Designing a three-helix minibinder against a ricin B-type lectin domain

Our target is a Ricin B lectin domain-containing protein from Nocardia ninae, and this is the chain as modelled: MAVASTAAMAAPAQASDGVSRPPESLGSGLYFVNHATGKCLEVSNNDGRNGARVQQWKCEDQDSAYWTSHYDDSTGENLYFFTPVSHPTKCLEIADYSKQNGAKAQLWDCVGQANAYWRWKDDRIDGVYRSFFVNLHSGKCLEIADANQSNGAVAQQWDCVGQRNAFWDDKYQP
The binder is a 65-residue minibinder, and it starts from this sequence: MTESEKLILEILEIFKEDFPEYYDEVVDEFFDKIEKFGVDVDDIEELIQMYAKLYFRYAIRVKNR

Predicted structure:
Amino acid sequence: MAVASTAAMAAPAQASDGVSRPPESLGSGLYFVNHATGKCLEVSNNDGRNGARVQQWKCEDQDSAYWTSHYDDSTGENLYFFTPVSHPTKCLEIADYSKQNGAKAQLWDCVGQANAYWRWKDDRIDGVYRSFFVNLHSGKCLEIADANQSNGAVAQQWDCVGQRNAFWDDKYQP
Amino acid sequence: MTESEKLILEILEIFKEDFPEYYDEVVDEFFDKIEKFGVDVDDIEELIQMYAKLYFRYAIRVKNR
């Protein structure tokens, strides 16, 4: 079942000379770049199966690092879920319905479970307005474990304590 | 009027044109973030960055309706 919206995006009107509309039509996805490591959230080996590992990797325009963002207002809570562009029926979730620090991020079928829903929040850190993602089920933040600088470092959840490795910049790829 | 004031008015017009269903909410959020985070409204780059993040966030909402 496709979870991506089939509605055409509203085309921006050309109403302003001094301000450009962001290019929301640049393909179907974007990178999420970890603030602490400078690396992109990706699906390991672009694996489309349930349980596929989600990790960071150098941002190299790889298909495995493109995500589609979806908004769900059915509960009035302004929730989001994220699907890999290559695997649009799979959702970014926290494994095993866990509420524990260190529980790993993975892919799983988009079945409406709370551990695949995120509150997309923003805060100013290091002079820049950046995003962090709070898991609906656990109340914890998506981060790169231990701010590990290596390719392949796992994405996981951890208490939201303002840590730099839980902040993300969204980047459009040309 | 200043360049930043002109920019803000253009941003509000874009929010009104593109997100009419969410206009009050996106405008409230825009000014709340400026106040809460101490954004220097004369810093054009910072205003554009905040505008872009909010625009994308609400464009997702419109697409997902």
């Amino acid at each position: 079942m496709a979870v991506a919206s089939t509605a055409a995006m509203a085309a921006p009107a050309q109403a302003s000379d001094g301000v450009s509309r962001p290019p929301e039509s640049l393909g179907s996805g974007l990178y999420f770049v970890n603030h602490a490591t400078g690396k992109c959230l990706e699906v390991s080996n672009n694996d489309g199966r349930n349980g596929a590992r989600v990790q960071q990797w150098k941002c190299e325009d790889q298909d495995s690092a493109y995500w589609t963002s979806h908004y769900d207002d059915s509960t009035g809570e302004n929730l989001y879920f994220f699907t890999p562009v290559s695997h649009p029926t799979k959702c970014l979730e926290i494994a095993d319905y866990s509420k524990q620090n260190g529980a790993k991020a993975q892919l799983w079928d988009c079945v409406g479970q709370a551990n695949a829903y995120w509150r997309w929040k923003d805060d100013r850190i290091d002079g820049v307005y950046r995003s962090f993602f709070v898991n609906l089920h656990s109340g914890k933040c998506l981060e790169i474990a231990d701010a590990n600088q290596s390719n392949g470092a796992v994405a996981q959840q951890w208490d939201c304590v303002g840590q730099r490795n839980a902040f993300w910049d969204d980047k459009y790829q040309p | 009027m200043t360049e930043s004031e002109k920019l803000i008015l253009e941003i509000l017009e874009i929010f009104k044109e593109d997100f009419p269903e969410y206009y009050d909410e996106v405008v409230d959020e825009f000014f709340d973030k400026i106040e809460k985070f101490g954004v220097d409204v004369d810093d054009i780059e910072e205003l554009i960055q905040m505008y872009a993040k909010l625009y994308f966030r609400y464009a997702i909402r419109v697409k997902n309706r």

Everything here, structures and binding effects alike, is computed; nothing has been measured.

Ricin B-type lectin domains are best known for binding sugars. The site we look at is made of strands and loops, and it has three kinds of surface. There is a loop running from G18 to G27 of the target, with V19, R21, P22 and L26 along it. There is an aromatic patch of Y71, Y80 and W120. And there is a charged stretch, where the acids D122, D123 and D170 sit close to R124 and Y129.

In the starting model, the binder's helix 1 lies along the loop: L7, E10 and I11 meet V19, while E17 and D18 form salt bridges with R21. Helix 3 does most of the rest. Y51 and Y55 cover P22, E46 pairs with R124, K53 pairs with D122 and D170, and R57 and I60 reach Y80 and W120. Helix 2 adds mainly F37, against D123 and Y129. Each design below is compared with the best design so far.

We begin with a pair on helix 3, F56->Y and I60->Y. Predicted binding is weakened relative to the best design so far, which remains the start. F56 rests on the target's Y172, and I60 sits among S69, Y80 and W120. The model can't place the new tyrosines with any confidence, so their contacts can't be read. One plausible reason is that each adds a polar hydroxyl where a greasy side chain was at home.

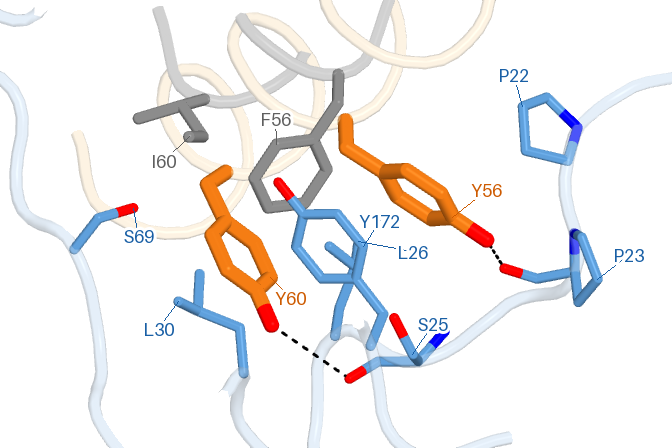
Binder substitutions F56->Y and I60->Y near target residues L26, S69 and Y172, with the old side chains in gray, the new in orange and the target in blue. Dashes in these pictures mark polar contacts in a single prediction; the text counts only contacts that most of the models share.

Next comes E10->Q on helix 1. Once it is in the sequence, predicted affinity will be essentially unchanged, and the start is kept. E10 lies against G18 and V19, and its side chain hydrogen-bonds to the backbone of V19. Q10 does all of that too. Glutamine is nearly the same size and still polar, which probably explains the tie.

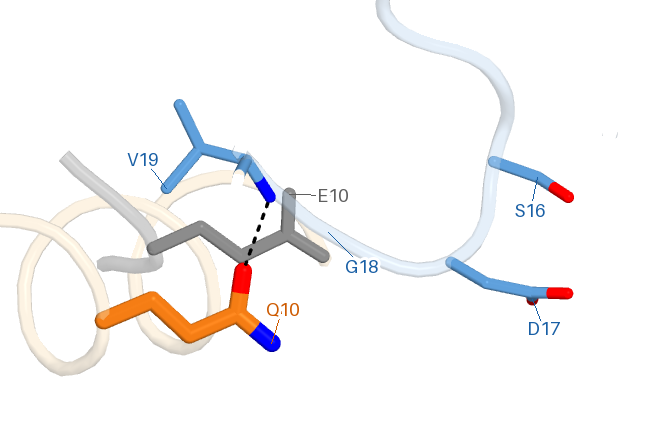
Binder substitution E10->Q beside target residues D17, G18 and V19.

Now a single substitution in the middle of helix 3, Y55->V. For this variant, the predicted affinity declines sharply, and it is not carried forward. Y55 lies over R21 and P22 of the target. No reliable placement comes out for V55, but valine is much smaller and has no aromatic ring, so it likely can't cover the same surface.

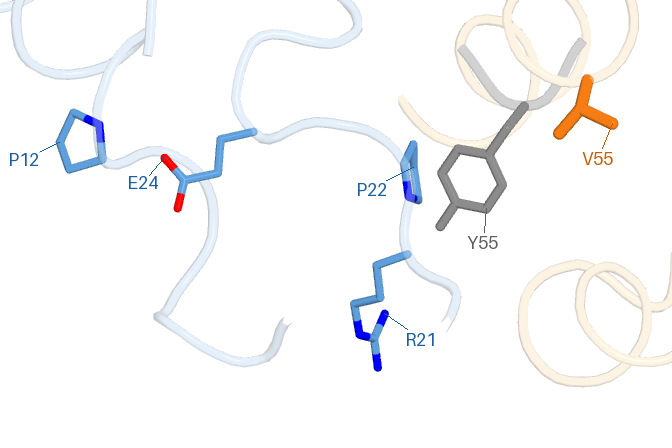
Binder substitution Y55->V beside target residues R21, P22 and E24.

The next design pairs I14->M on helix 1 with E46->K on helix 3. Together they are predicted to weaken binding to the target by a large margin, and the start stays. I14 touches R21, and E46 makes a salt bridge with R124. The new contacts are unresolved. Lysine would put a positive charge where a negative one faced an arginine, a likely source of repulsion, though the pair doesn't tell us how much I14->M contributes.

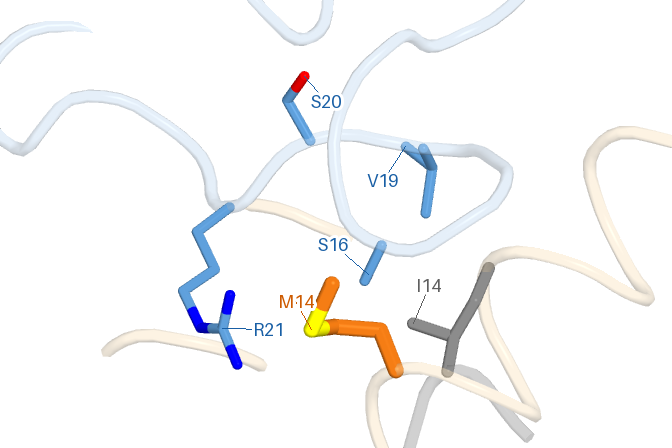
Binder substitution I14->M beside target residues V19, S20 and R21.

Staying on helix 3, we have K53->Y with R61->Q. Think of this pair as a predicted downgrade to binding, so it is dropped. K53 is a busy residue: it bridges to D122 and D170, hydrogen-bonds to S131 and lies along Y129 and R130. R61 rests on Y71. The model is unsure where either replacement goes. Both substitutions remove a positive charge, which probably hurts beside the target's acids, but the two effects can't be separated.

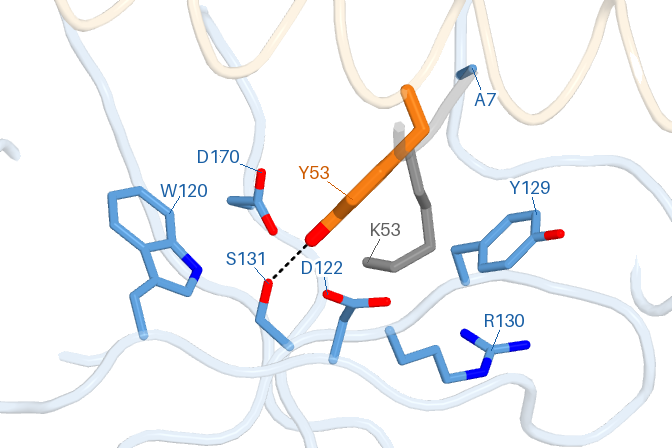
Binder substitution K53->Y beside target residues D122, Y129, S131 and D170.

Here is a pair across two helices, K33->Y on helix 2 and R57->T on helix 3. In the event of both, affinity for the target will probably decrease, and by a lot; the start is kept. K33 only grazes D122. R57 does far more, with a salt bridge to D122, a hydrogen bond to the backbone of W120 and contact with Y80 and W120. The variant's own interface is too uncertain to read. Threonine is short and uncharged, so it likely can't replace the arginine, whatever Y33 adds or costs.

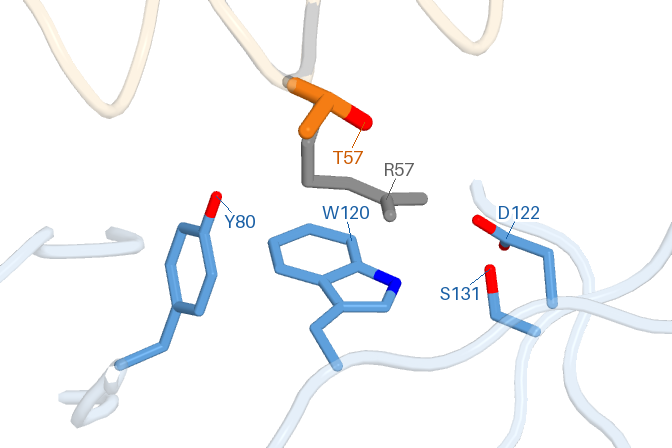
Binder substitution R57->T, with the variant laid onto the earlier design's pose, near target residues Y80, W120 and D122.

Next, F56->L together with R61->K. The predicted binding is about the same as that of the best design so far, and the start is retained. L56 gives up Y172 but settles against L26, L30 and D170, while K61 stays on Y71 just as R61 did. The likely reading is that both swaps keep the character of the side chain, greasy for greasy and positive for positive.

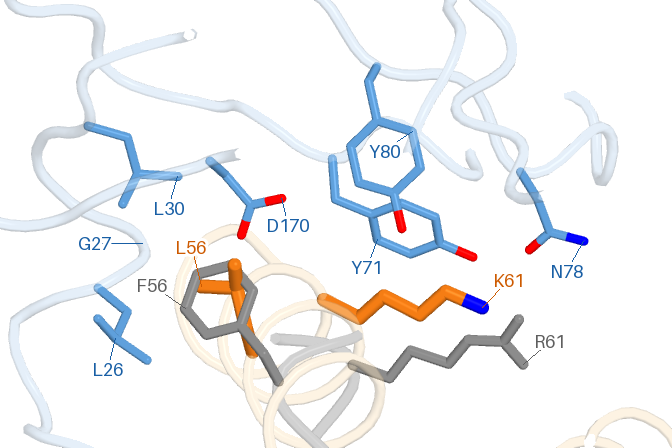
Binder substitutions F56->L and R61->K near target residues L26, L30, Y71 and D170.

Position 61 comes up again, now as R61->E, alongside Y22->F in a loop. Once both are in the sequence, predicted affinity will be lower, so neither is kept. Y22 has only slight contact with Y71 and D73, and R61 lies on Y71. The variant's contacts can't be trusted. Glutamate reverses the charge near D73, an acid, which may well be unfavorable, though Y22->F could share the blame.

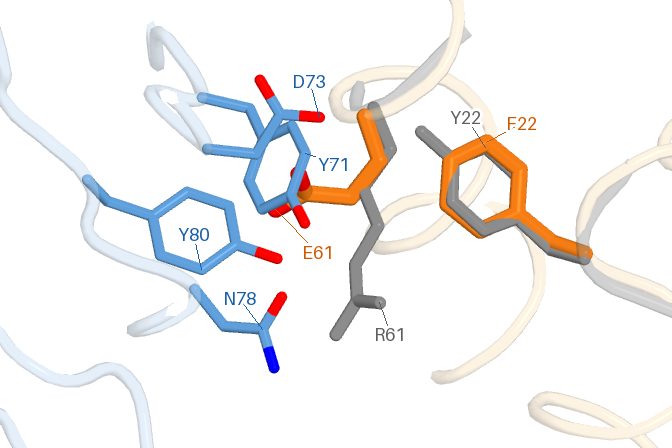
Binder substitutions R61->E and Y22->F, with the variant laid onto the earlier design's pose, near target residues Y71, D73 and Y80.

Back to helix 1, for S4->G with L12->F. For this variant, the predicted affinity improves, and it becomes the best design so far. What's striking is that neither position has a steady contact with the target, before or after. The contacts therefore don't explain the gain, and nothing tells us which substitution matters.

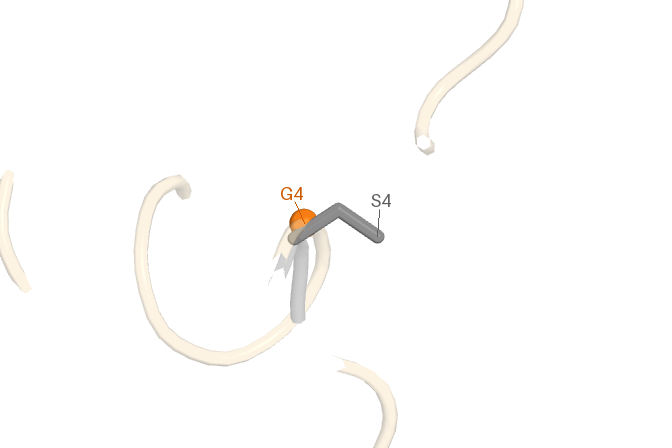
Binder substitution S4->G, with the old binder laid onto the new pose and no target residue close enough to be drawn.

From that new background, R61->F is combined with R65->F near the end of the chain. The pair is predicted to weaken binding to the target severely, and it is set aside. In this background R61 hydrogen-bonds to Y71 and Y80, and R65 makes a salt bridge with D73. The phenylalanines have no dependable placement. Neither can carry a charge or a side-chain hydrogen bond, which likely accounts for at least part of the loss.

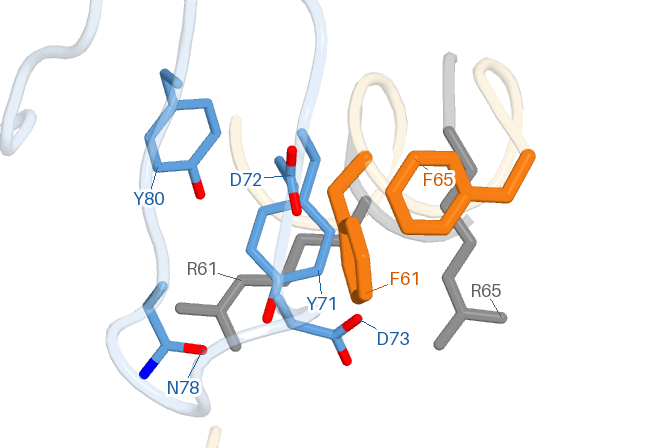
Binder substitutions R61->F and R65->F, with the variant laid onto the earlier design's pose, near target residues Y71, D73 and Y80.

Now L7->A on helix 1 and N64->S on helix 3. Think of this pair as a predicted upgrade to binding, and it is carried forward. A7 all but loses V19, which L7 had covered. The N64 side chain hydrogen-bonds to the backbone of S69; S64 instead bonds to the backbone of Y71 and rests against that residue. Elsewhere I14 gains S20, I48 gains V19 and A52 gains P22, while F56 loses Y172. Perhaps the smaller side chains let their neighbors sit closer, but the two substitutions aren't tested apart.

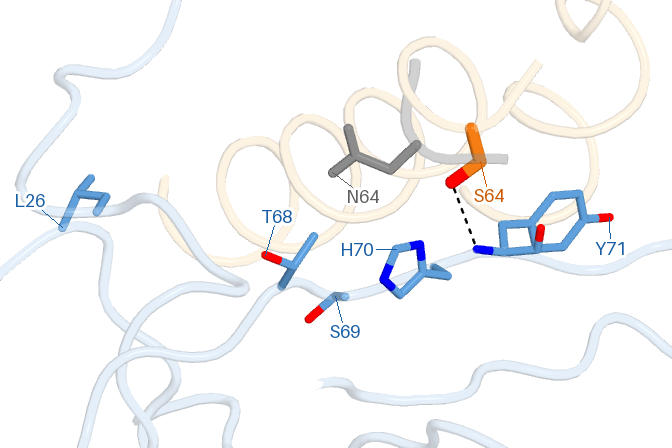
Binder substitution N64->S beside target residues S69, H70 and Y71.

A quiet-looking swap follows, R65->K. In the event of this substitution, predicted affinity will probably stay put, and the best design so far is unchanged. R65 bridges to D73, whereas K65 shows no steady contact at all. Losing a salt bridge without a predicted cost suggests that this one, near the end of the chain, counts for little.

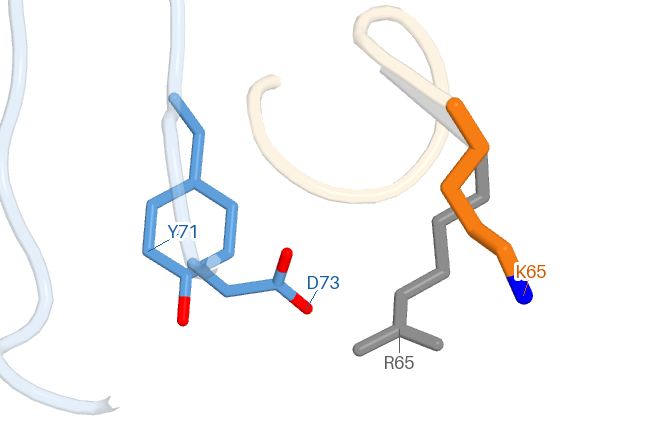
Binder substitution R65->K near target residues Y71 and D73.

E10->Q returns, this time in the newer background. Predicted binding is weakened relative to the best design so far, so E10 stays. Yet Q10 again touches G18 and V19 and again hydrogen-bonds to the backbone of V19. The only listed loss is elsewhere, where A52 lets go of L26. The contacts at position 10 don't explain why the same swap is neutral earlier and costly here.

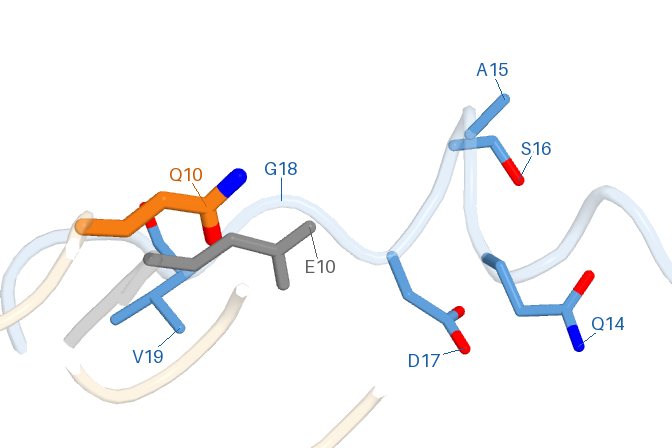
Binder substitution E10->Q beside target residues D17, G18 and V19.

F56->L also returns, now with F15->Y on helix 1. Once the pair is in the sequence, predicted affinity will be much lower, and it is rejected. F56 now sits on P22, L26 and G27, and F15 has no steady target contact. The variant's interface is unresolved. Since F56->L passes without cost in its earlier pairing, either F15->Y or the changed background could be responsible; we can't tell which.

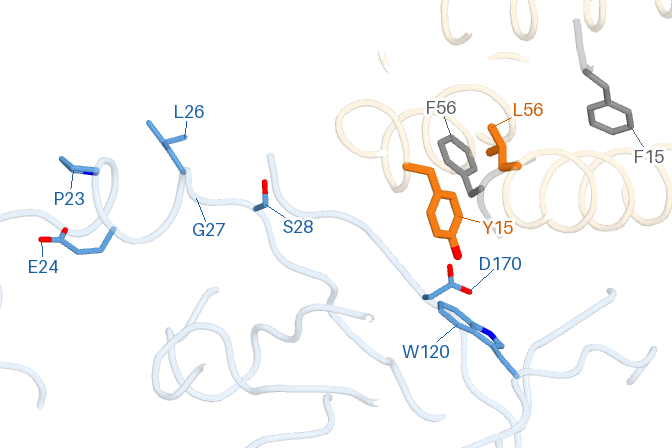
Binder substitutions F56->L and F15->Y near target residues P23, L26 and G27.

Position 10 appears once more, as E10->W, together with M1->D. For this variant, the predicted affinity declines, and the best design so far stands. W10 keeps V19 but loses G18 and the hydrogen bond to the V19 backbone. I14 also drops S20, and A52 drops L26. Position 1 touches nothing in either version. A bulky, mostly greasy ring is probably a poor stand-in for a compact acid here.

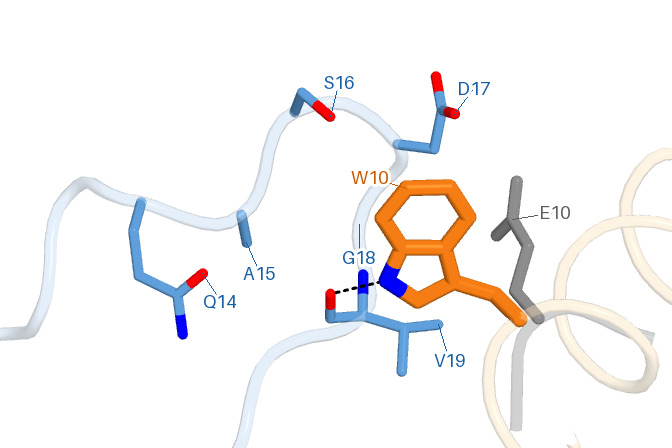
Binder substitution E10->W beside target residues D17, G18 and V19.

On helix 3, E46->M is joined by R61->H. The two are predicted to weaken binding to the target greatly, and they go no further. E46 bridges to R124 and hydrogen-bonds to Y129, while R61 hydrogen-bonds to Y71. The replacements can't be placed reliably. Methionine has no charge to offer R124, a likely part of the cost, with the share due to histidine unknown.

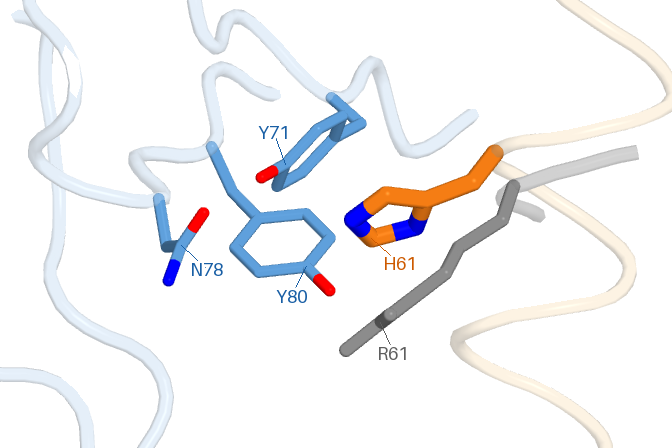
Binder substitution R61->H near target residues Y71, N78 and Y80.

Next, L9->R on helix 1 with R57->Q on helix 3. Think of this pair as a large predicted downgrade to binding; it is discarded. L9 has no steady target contact, while R57 bridges to D122 and lies against Y80 and W120. Again the new contacts are unclear. Glutamine stays polar but gives up the charge that answers D122, which probably matters, though L9->R may add its own harm.

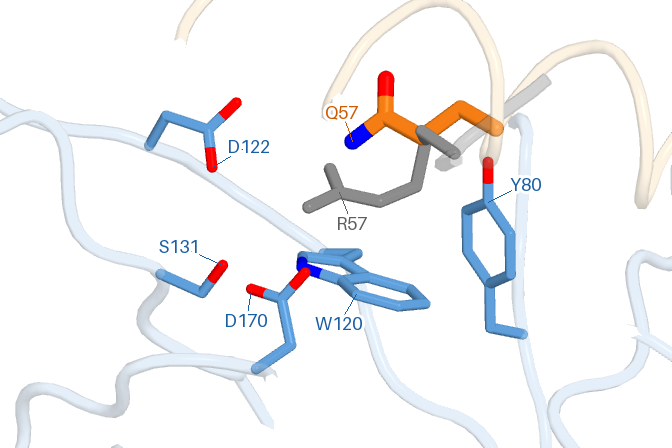
Binder substitution R57->Q near target residues Y80, W120 and D122.

Then a single substitution on helix 2, K33->M. In the event of it, affinity for the target will probably increase, and by a large margin, so it is carried forward. In this background K33 makes a salt bridge with D122. M33 gives that up and rests on Y129 instead. F56 regains Y172 and adds E24, and A59 reaches L26, while A52 loses P22 and L26. D122 still has K53 and R57 as charged partners, so a greasy side chain against the tyrosine may be worth more than a third positive charge.

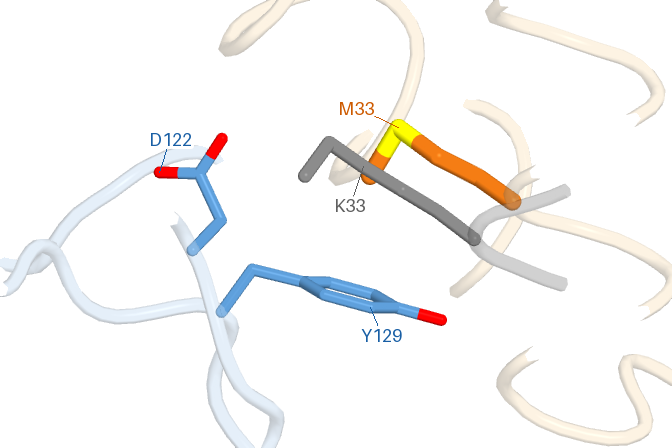
Binder substitution K33->M near target residues D122 and Y129.

That is the overall best design, predicted to bind far better than the start. It carries S4->G, L7->A, L12->F, K33->M and N64->S: MTEGEKAILEIFEIFKEDFPEYYDEVVDEFFDMIEKFGVDVDDIEELIQMYAKLYFRYAIRVKSR

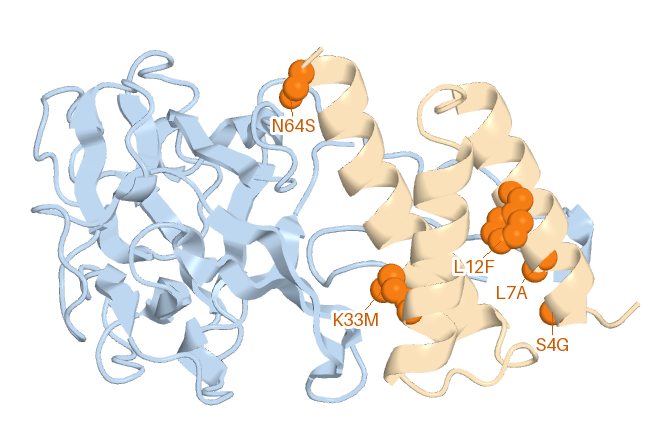
The whole complex, with the target in pale blue, the binder in pale orange and the side chains that differ from the start as orange spheres.

So what does this target want from a binder? On helix 3, the predictions favor positive charge at positions 53 and 57, facing D122 and, for K53, D170 as well. They favor a negative charge at 46, facing R124. Every replacement tried at these three positions loses, though always alongside a second substitution. Position 61 seems to want a positive side chain by Y71: lysine is tolerated, while glutamine, glutamate, phenylalanine and histidine all appear in losing pairs.

Against the loop, the clearest single result is Y55, where a broad aromatic side chain over R21 and P22 is strongly favored over valine. Position 10 suits a compact polar side chain that reaches the V19 backbone; glutamate is the safer choice, since glutamine is neutral once and costly once. Positions 56 and 60 appear to prefer greasy side chains to tyrosine, but leucine at 56 gives mixed results. At 33, methionine on Y129 is strongly favored over lysine.

What to avoid, then, is removing or reversing charge opposite the target's acids and R124, or shrinking the aromatic cover over P22. And keep some humility about the rest: S4->G with L12->F helps in the predictions without touching the target, so contacts alone don't tell the whole story.